Mutating a nanobody against a toxin

The target is a protein identified as Toxin, with this sequence: MIKNKSIRYSFKKNEFLKEQRDISFEDVILALESGKLLDDIEHPNKEKYPNQNIFIILIEIKDYVYLVPYVEDDTSIFLKTIIPSRQMNKKYNKGVSK

The starting nanobody, numbered sequentially along its chain, is: EVQLVESGGGLVQPGGSLRLSCAASGGTYPVAYMGWFRQAPGKEREFVAAIMRRRGSTAYADSVKGRFTISADNSKNTAYLQMNSLKPEDTAVYYCAKLGFRNVYDWGQGTLVTVSS

Predicted complex (target, then binder):
């Protein structure tokens, strides 16, 4: 594989996501490892987030596309949050079956 | 699952060039990471090059750095491998791959590259 860095995230943020949005960074990791990474882009707001990138992923149990902002250093990838995206869901999930 | 079709293989003399193409089709979802592997007779399949299509980031095996260039045409779901300064040791079946974060999800059927006088 291309990336052999450890994946890290905030425990507190993960608990918030589980409680408030019924989603977790473990769901993201599963998607990354099961071929559901749809795109990997630079954050479009480079002025506010100059060194941040975004995974665009399909979370199969939700049947929906999410944005996962992350930062990367030499040893790790740090996942920031998990955001549903109507725009990307329409782009990638609409009318296409597997 | 995506179908990956390689083309551009053939016989070339040492020092020559070839350009391999890999077209991705038939998959439910776009292919974010694409790459090339190769397998010489009697050897294990080895990594050659990879590209993160939208970011444009690339990675290369040390044995091909400076000689091979991977690129992509995102409008066509196609990746390319430009191979210059070819050597007999580059002889192998070259496989296109849909890459995941930690593994390969799909392989092409391969295209043979032979570098010989």
């Amino acid at each position: 594989m291309i990336k052999n860095k450890s994946i890290r995230y905030s425990f507190k943020k993960n608990e918030f996501l589980k409680e408030q949005r019924d989603i977790s960074f473990e769901d993201v990791i599963l998607a990354l490892e099961s071929g559901k990474l749809l795109d990997d882009i630079e954050h479009p707001n480079k002025e506010k987030y100059p060194n941040q990138n975004i995974f665009i992923i399909l979370i199969e149990i939700k049947d929906y596309v999410y944005l996962v902002p992350y930062v990367e250093d030499d040893t790790s990838i740090f996942l920031k949050t998990i955001i549903p995206s109507r725009q990307m869901n329409k782009k990638y999930n609409k009318g296409v079956s597997k | 699952e995506v179908q990956l079709v390689e083309s551009g293989g053939g016989l070339v003399q040492p020092g020559g060039s070839l350009r391999l193409s890999c077209a991705a089709s038939g998959g439910t979802y776009p292919v974010a990471y694409m790459g090339w592997f190769r397998q010489a007779p009697g050897k294990e399949r080895e990594f050659v090059a990879a590209i993160m299509r939208r970011r444009g980031s690339t990675a290369y095996a040390d044995s091909v750095k400076g000689r091979f260039t991977i690129s992509a045409d995102n409008s066509k779901n196609t990746a390319y491998l430009q191979m210059n300064s070819l050597k007999p040791e580059d002889t192998a079946v070259y496989y296109c791959a849909k890459l995941g974060f930690r593994n390969v999800y799909d392989w092409g059927q391969g295209t043979l590259v032979t570098v010989s006088s």

All structures and binding effects described here are computed predictions, and none has been measured in a laboratory.

If you try Arg55Lys and Gly100Ser in the binder, what would you anticipate for binding?

Prediction: A decline. In CDR2, Arg55 lies against the target's Asp40 and Ile41, forming a salt bridge to Asp40 and a hydrogen bond to Tyr70, though it sits near the like-charged Lys3. Gly100, in CDR3, only grazes the target's Met1 and Ile2. Lysine keeps the charge, but the mutant cannot be placed reliably on the target, and neither mutation can be singled out. The starting sequence remains the working design, the best so far.

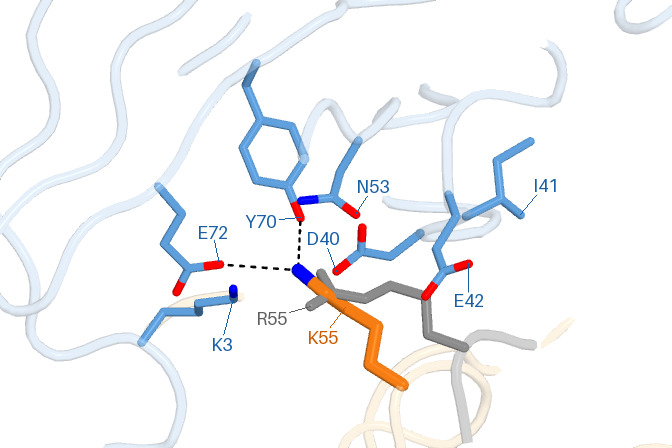
Arg55Lys near target Lys3, Asp40, Ile41 and Tyr70, with the old side chain gray, the new one orange and the target's residues blue. In every panel, a dashed line is a polar contact in that particular model; only those that persist from model to model count as bonds in the text.

How do Tyr29Ser and Arg55Phe affect the favourability of binding?

Prediction: It goes down. The binder's Tyr29, in CDR1, rests on the target's Leu38 and Leu58, and serine is probably too small to cover them. Phenylalanine meanwhile puts a rigid ring in place of a flexible, charged side chain. No dependable pose emerges to separate the two effects.

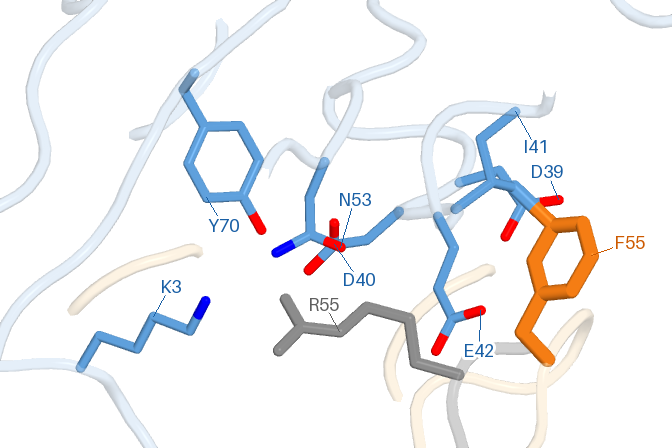
Arg55Phe beside target Asp40, Ile41 and Tyr70.

Do Pro30Ile and Asn103Leu improve binding?

Prediction: No, they make it worse. The binder's Pro30 nestles against the target's Leu38 and Tyr92, while Asn103, in CDR3, only brushes target Glu33. Isoleucine is hydrophobic too, but lacks the ring that may hold CDR1 in shape. That is a guess, since both positions change and the mutant's placement is uncertain.

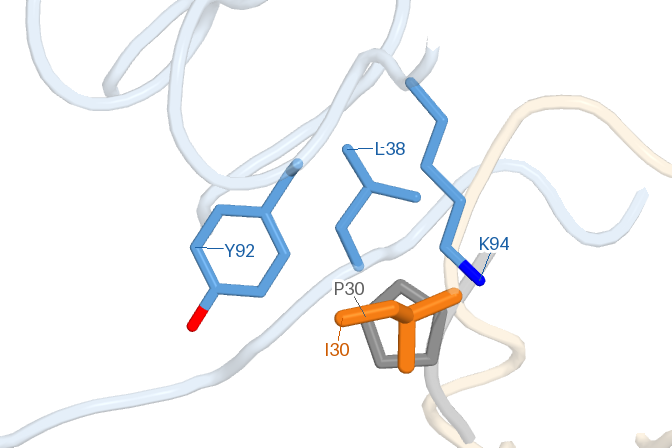
Pro30Ile beside target Leu38 and Tyr92.

Does binding survive Pro30Tyr and Tyr33Leu intact?

Prediction: No, it weakens. Besides removing the proline, this mutant gives up the binder's Tyr33, which contacts the target's Met1, Ile2 and Leu37 and hydrogen-bonds to Asp40. Leucine cannot make that bond. Either loss could matter, and the modelled complex is too uncertain to say which.

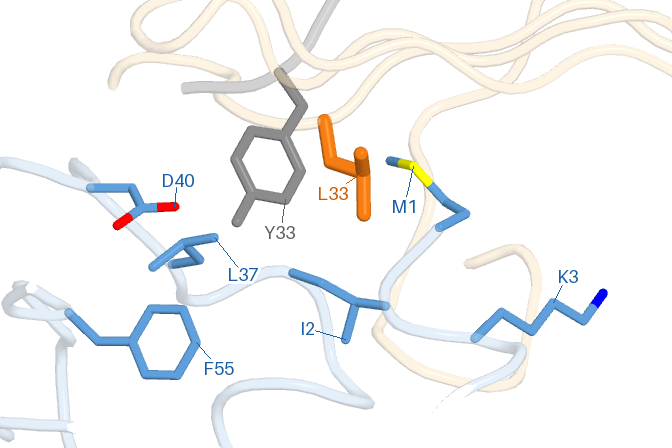
Tyr33Leu among target Met1, Ile2, Leu37 and Asp40.

How is Arg54Leu expected to compare with the working design?

Prediction: Binding is likely impaired. The binder's Arg54, in CDR2, lies along the target's Asp39 and Ile41 and forms a salt bridge with Asp39. The leucine mutant has no reliable pose. As this is a lone mutation, it suggests that the salt bridge is worth more than any relief from removing a positive charge near target Lys91.

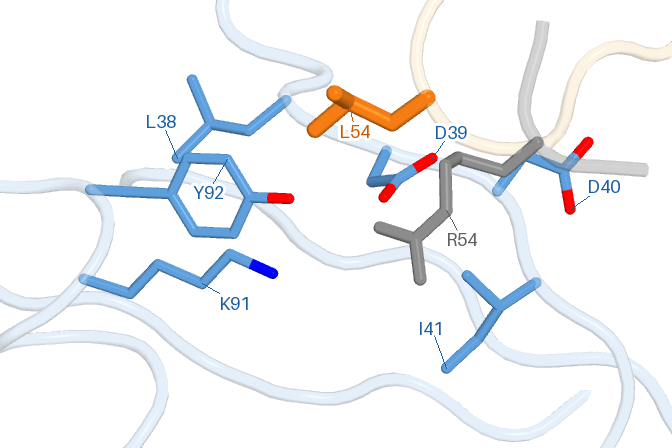
Arg54Leu beside target Asp39, Ile41 and Lys91.

What would you anticipate from Arg54Tyr with Asn103Asp?

Prediction: A decline in binding. Tyrosine can donate a hydrogen bond but has no charge to pair with the target's Asp39, and the new aspartate could repel target Glu33. With no trustworthy pose, both explanations are tentative, though the first agrees with the leucine result.

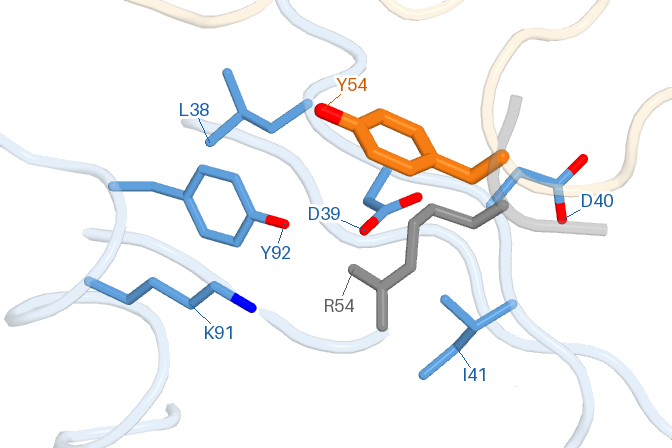
Arg54Tyr beside target Asp39, Ile41 and Lys91.

What happens to the favourability of binding with Arg55Leu and Arg102Phe?

Prediction: It goes up. Leu55 surrenders arginine's bonds to the target's Asp40 and Tyr70, but stays against Asp40 and Ile41, adds contact with Glu42 and Asn53, and removes the like charge near Lys3. In CDR3, Arg102 had a salt bridge to target Glu33 and a hydrogen bond to the backbone of Lys5. Phe102 instead lies on the target's helical Leu32 and Glu33.

Nonpolar packing appears to repay the lost polar bonds, perhaps because exposed salt bridges must compete with water. The credit belongs to the pair, and both mutations enter the working design.

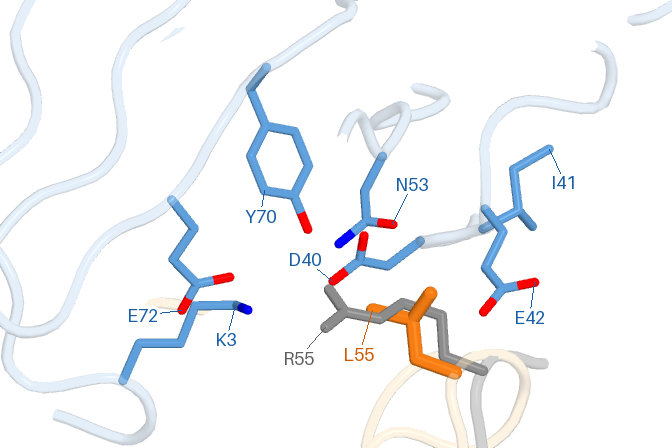
Arg55Leu beside target Asp40, Ile41, Glu42 and Asn53.

Does Ala32Val improve binding?

Prediction: Yes, by a large margin. The binder's Ala32, in CDR1, touches the target's Leu37 and Asp39. Valine keeps those contacts and also reaches Leu38, at the start of a strand. Its extra methyl groups probably fill space that alanine leaves empty, burying more hydrophobic surface with little flexibility to lose. Val32 is carried forward.

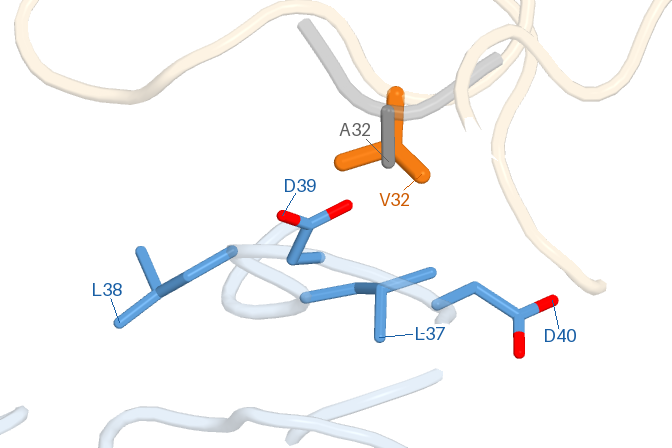
Ala32Val against target Leu37, Leu38, Asp39 and Asp40.

Does binding survive Met52Lys intact?

Prediction: Yes, it is about the same. In CDR2, Met52 contacts the target's Ile2 and Lys3. Lysine holds on to Ile2 and gains a salt bridge with target Glu72, but brings its charge close to Lys3. Elsewhere, the binder's Leu99 gains contact with Ile2, while its Phe101 loses a backbone hydrogen bond to Ile2 and its contact with target Leu32. The gains and losses seem to cancel, and the working design keeps methionine.

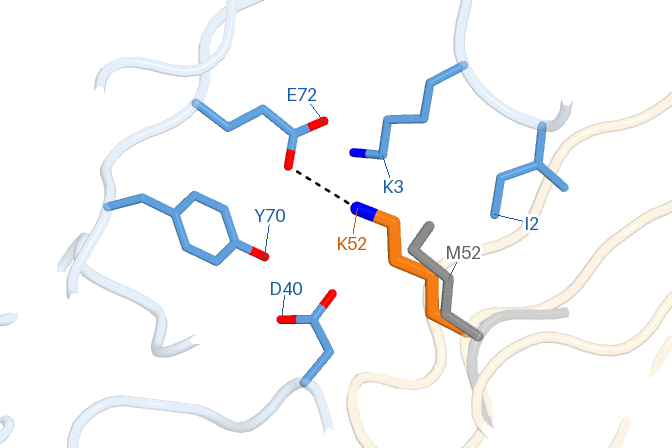
Met52Lys near target Ile2, Lys3 and Glu72.

How are Arg54Tyr and Phe101Ile expected to compare with the working design?

Prediction: Binding is likely much impaired. The binder's Phe101, in CDR3, sits among the target's Lys3, Ile7, Leu32, Phe55 and Ile77, and its backbone hydrogen-bonds to Met1 and Ile2. Isoleucine is smaller but suits such hydrophobic company, whereas Tyr54 again forfeits the salt bridge to target Asp39. The pose is unresolved, but earlier results make position 54 the likelier cause.

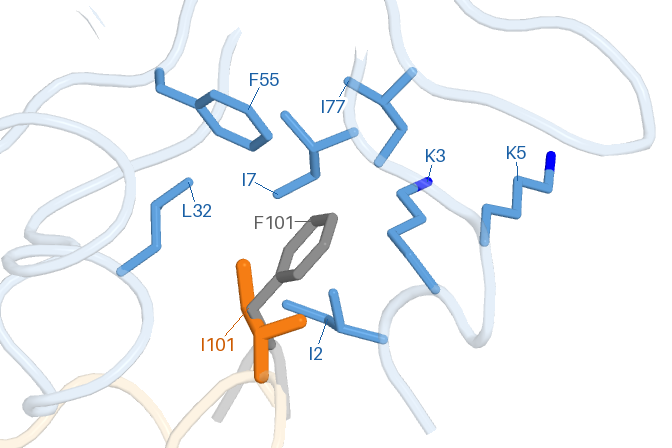
Phe101Ile among target Lys3, Ile7, Leu32, Phe55 and Ile77.

If you try Leu99Trp and Gly100Met, what would you anticipate?

Prediction: A steep decline in binding. These CDR3 positions have only glancing contact with the target, Leu99 with Ile2 and Gly100 with Met1 and Ile2. Light contact need not mean spare room: bulkier side chains may crowd the target's N-terminus, or the loop may need glycine's flexibility. The mutant gives no credible pose to test either idea.

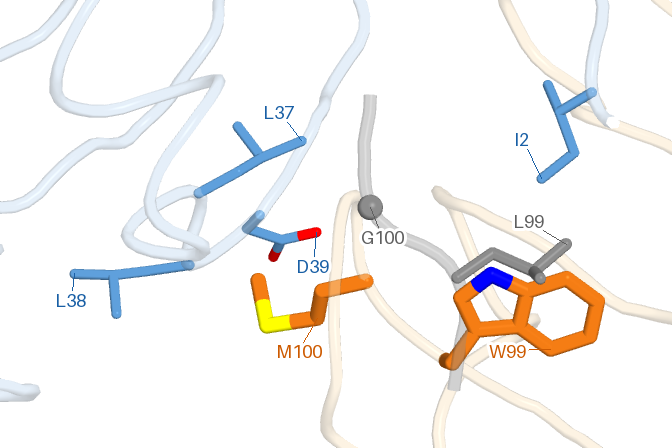
Leu99Trp and Gly100Met near target Ile2, Leu37, Leu38 and Asp39.

How do Tyr33Phe and Phe102Tyr affect the favourability of binding?

Prediction: It goes down sharply. One ring loses a hydroxyl and the other gains one. Binder position 33 can no longer hydrogen-bond to the target's Asp40, and position 102 takes a polar group into a spot now bordered by target Ile7, Ile29, Leu32 and Glu33. Either could be costly, and the mutant's position on the target is unclear.

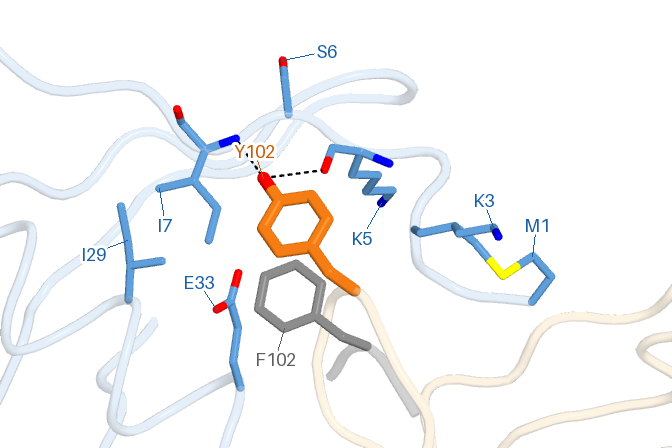
Phe102Tyr near target Ile7, Ile29 and Glu33.

Do Arg54Leu and Phe102Gln improve binding?

Prediction: No, they make it far worse. Leu54 cannot pair with the target's Asp39, and glutamine offers a polar amide to the largely hydrophobic patch that Phe102 covers. No convincing complex forms in the model. Since Arg54Leu was already unfavourable alone, this mutant says little about glutamine itself.

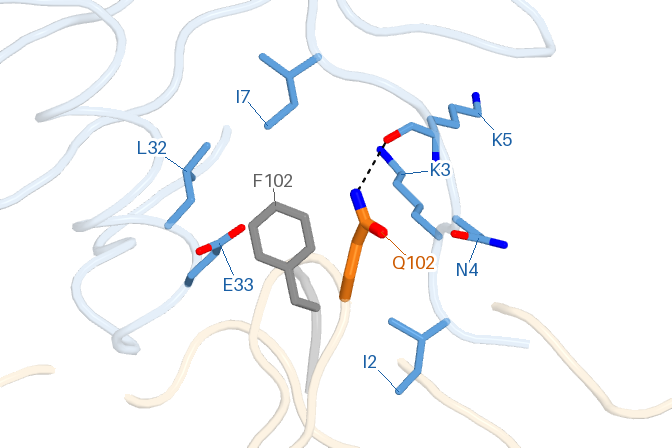
Phe102Gln near target Ile7, Leu32 and Glu33.

Does binding survive Tyr105Glu intact?

Prediction: Yes, and it improves. The binder's Tyr105, in CDR3, lies over the target's Ser34 and Gly35 and hydrogen-bonds to the backbone of Leu32, Glu33 and Gly35. Glutamate only skims Gly35, and the binder's Phe102 also loses touch with target Ile7. The contacts do not explain this gain. Glu105 joins the working design.

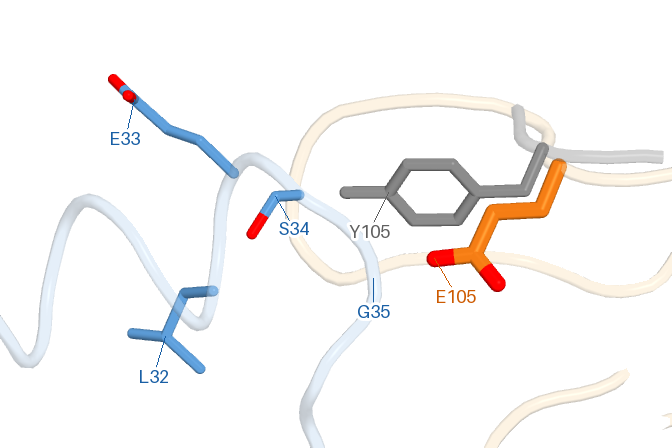
Tyr105Glu beside target Leu32, Glu33, Ser34 and Gly35.

How are Tyr33Arg and Asn103Gln expected to compare with the working design?

Prediction: Binding is likely much impaired. Arginine could in principle pair with the target's Asp40, but it is probably a poor substitute for a ring lying against Ile2 and Leu37. The binder's Asn103, now just brushing target Met1, changes only modestly. Tyr33 is thus the stronger suspect, although it is not changed alone and the pose is unreliable.

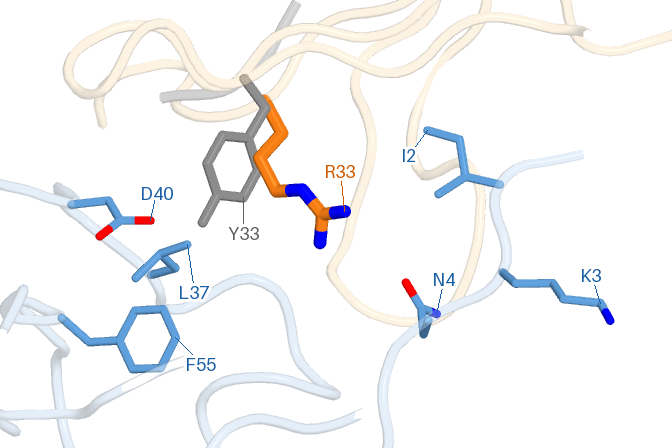
Tyr33Arg among target Ile2, Leu37 and Asp40.

What would you anticipate from Met52Lys with Phe101Ile?

Prediction: An improvement in binding. Lys52 trades methionine's contacts with the target's Ile2 and Lys3 for contact with Met1 and a salt bridge to Glu72, this time without the like-charge encounter with Lys3. Ile101 keeps target Phe55 and Ile77 but lets go of Lys3, Ile7, Leu32 and a backbone hydrogen bond to Met1. The binder's Phe102 regains target Ile7.

Met52Lys alone was neutral in an earlier working design, so the smaller Ile101 may let the interface settle in a way that suits lysine, though Glu105 is also new since then. The result further suggests that Arg54Tyr was the main liability when paired with Phe101Ile. Lys52 and Ile101 are both kept.

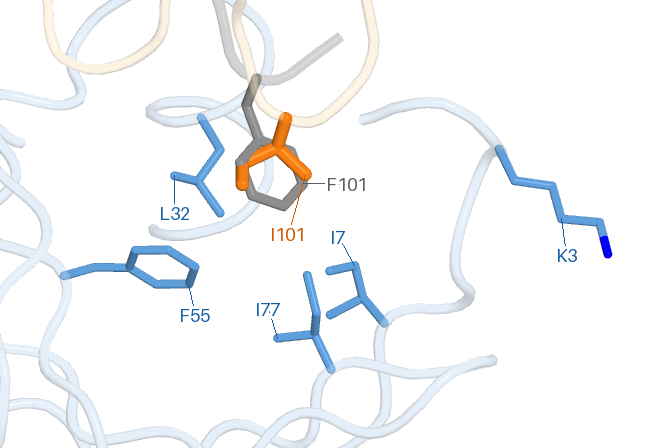
Phe101Ile among target Ile7, Leu32, Phe55 and Ile77.

How does Val32Ile affect the favourability of binding?

Prediction: It goes down. The binder's Val32 now touches the target's Leu37, Leu38, Asp39 and Asp40. Isoleucine keeps the others but loses Asp40, and the binder's Pro30 comes away from Leu38. The extra carbon probably overfills the site and nudges CDR1 outward, so valine stays.

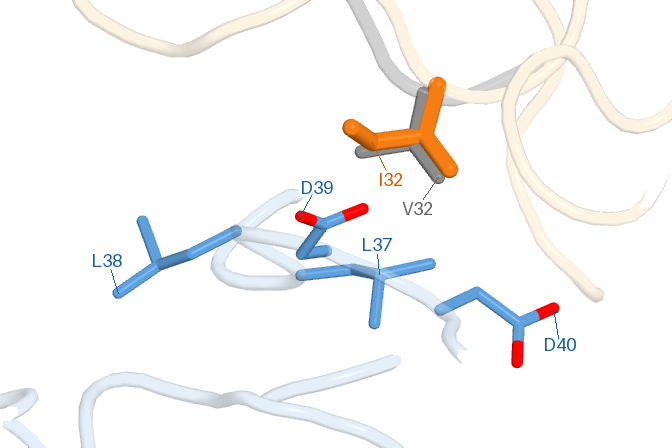
Val32Ile against target Leu37, Leu38, Asp39 and Asp40.

The best design overall carries Ala32Val, Met52Lys, Arg55Leu, Phe101Ile, Arg102Phe and Tyr105Glu. It has a confidently modelled interface and is predicted to bind far better than the starting nanobody.

Its sequence is: EVQLVESGGGLVQPGGSLRLSCAASGGTYPVVYMGWFRQAPGKEREFVAAIKRRLGSTAYADSVKGRFTISADNSKNTAYLQMNSLKPEDTAVYYCAKLGIFNVEDWGQGTLVTVSS

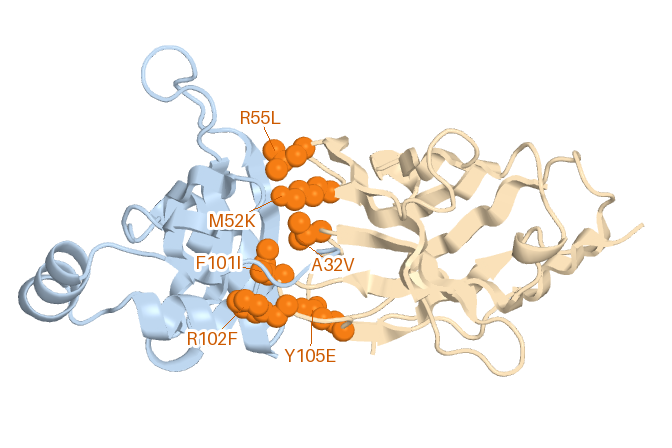
The whole final complex, with the target pale blue, the binder pale orange and the side chains that differ from the start as orange spheres.

The predictions favor a binder that fits closely along the target's stretch from Leu37 to Glu42. Binder position 32 does best with valine, ahead of both the smaller alanine and the larger isoleucine. Around it, Tyr29 and Pro30 cover target Leu38, Tyr33 supplies a ring and a hydrogen bond to Asp40, and Leu55 lies along Asp40 to Glu42. Positive charge is favored at binder position 54, opposite target Asp39, and lysine at 52, opposite Glu72, helps in combination with Ile101. In CDR3, the favored side chains are hydrophobic: Ile101 on the target's Phe55 and Ile77, and Phe102 on its Ile7 and Leu32. Glutamate is preferred to tyrosine at binder position 105, for reasons the contacts leave open.

The clearest changes to avoid in the binder are replacing Arg54 with an uncharged residue and enlarging Val32. On the weaker evidence of paired mutations, the predictions also argue against replacing Tyr29, Pro30 or Tyr33, adding bulk at positions 99 and 100, and swapping Phe102 for a more polar side chain.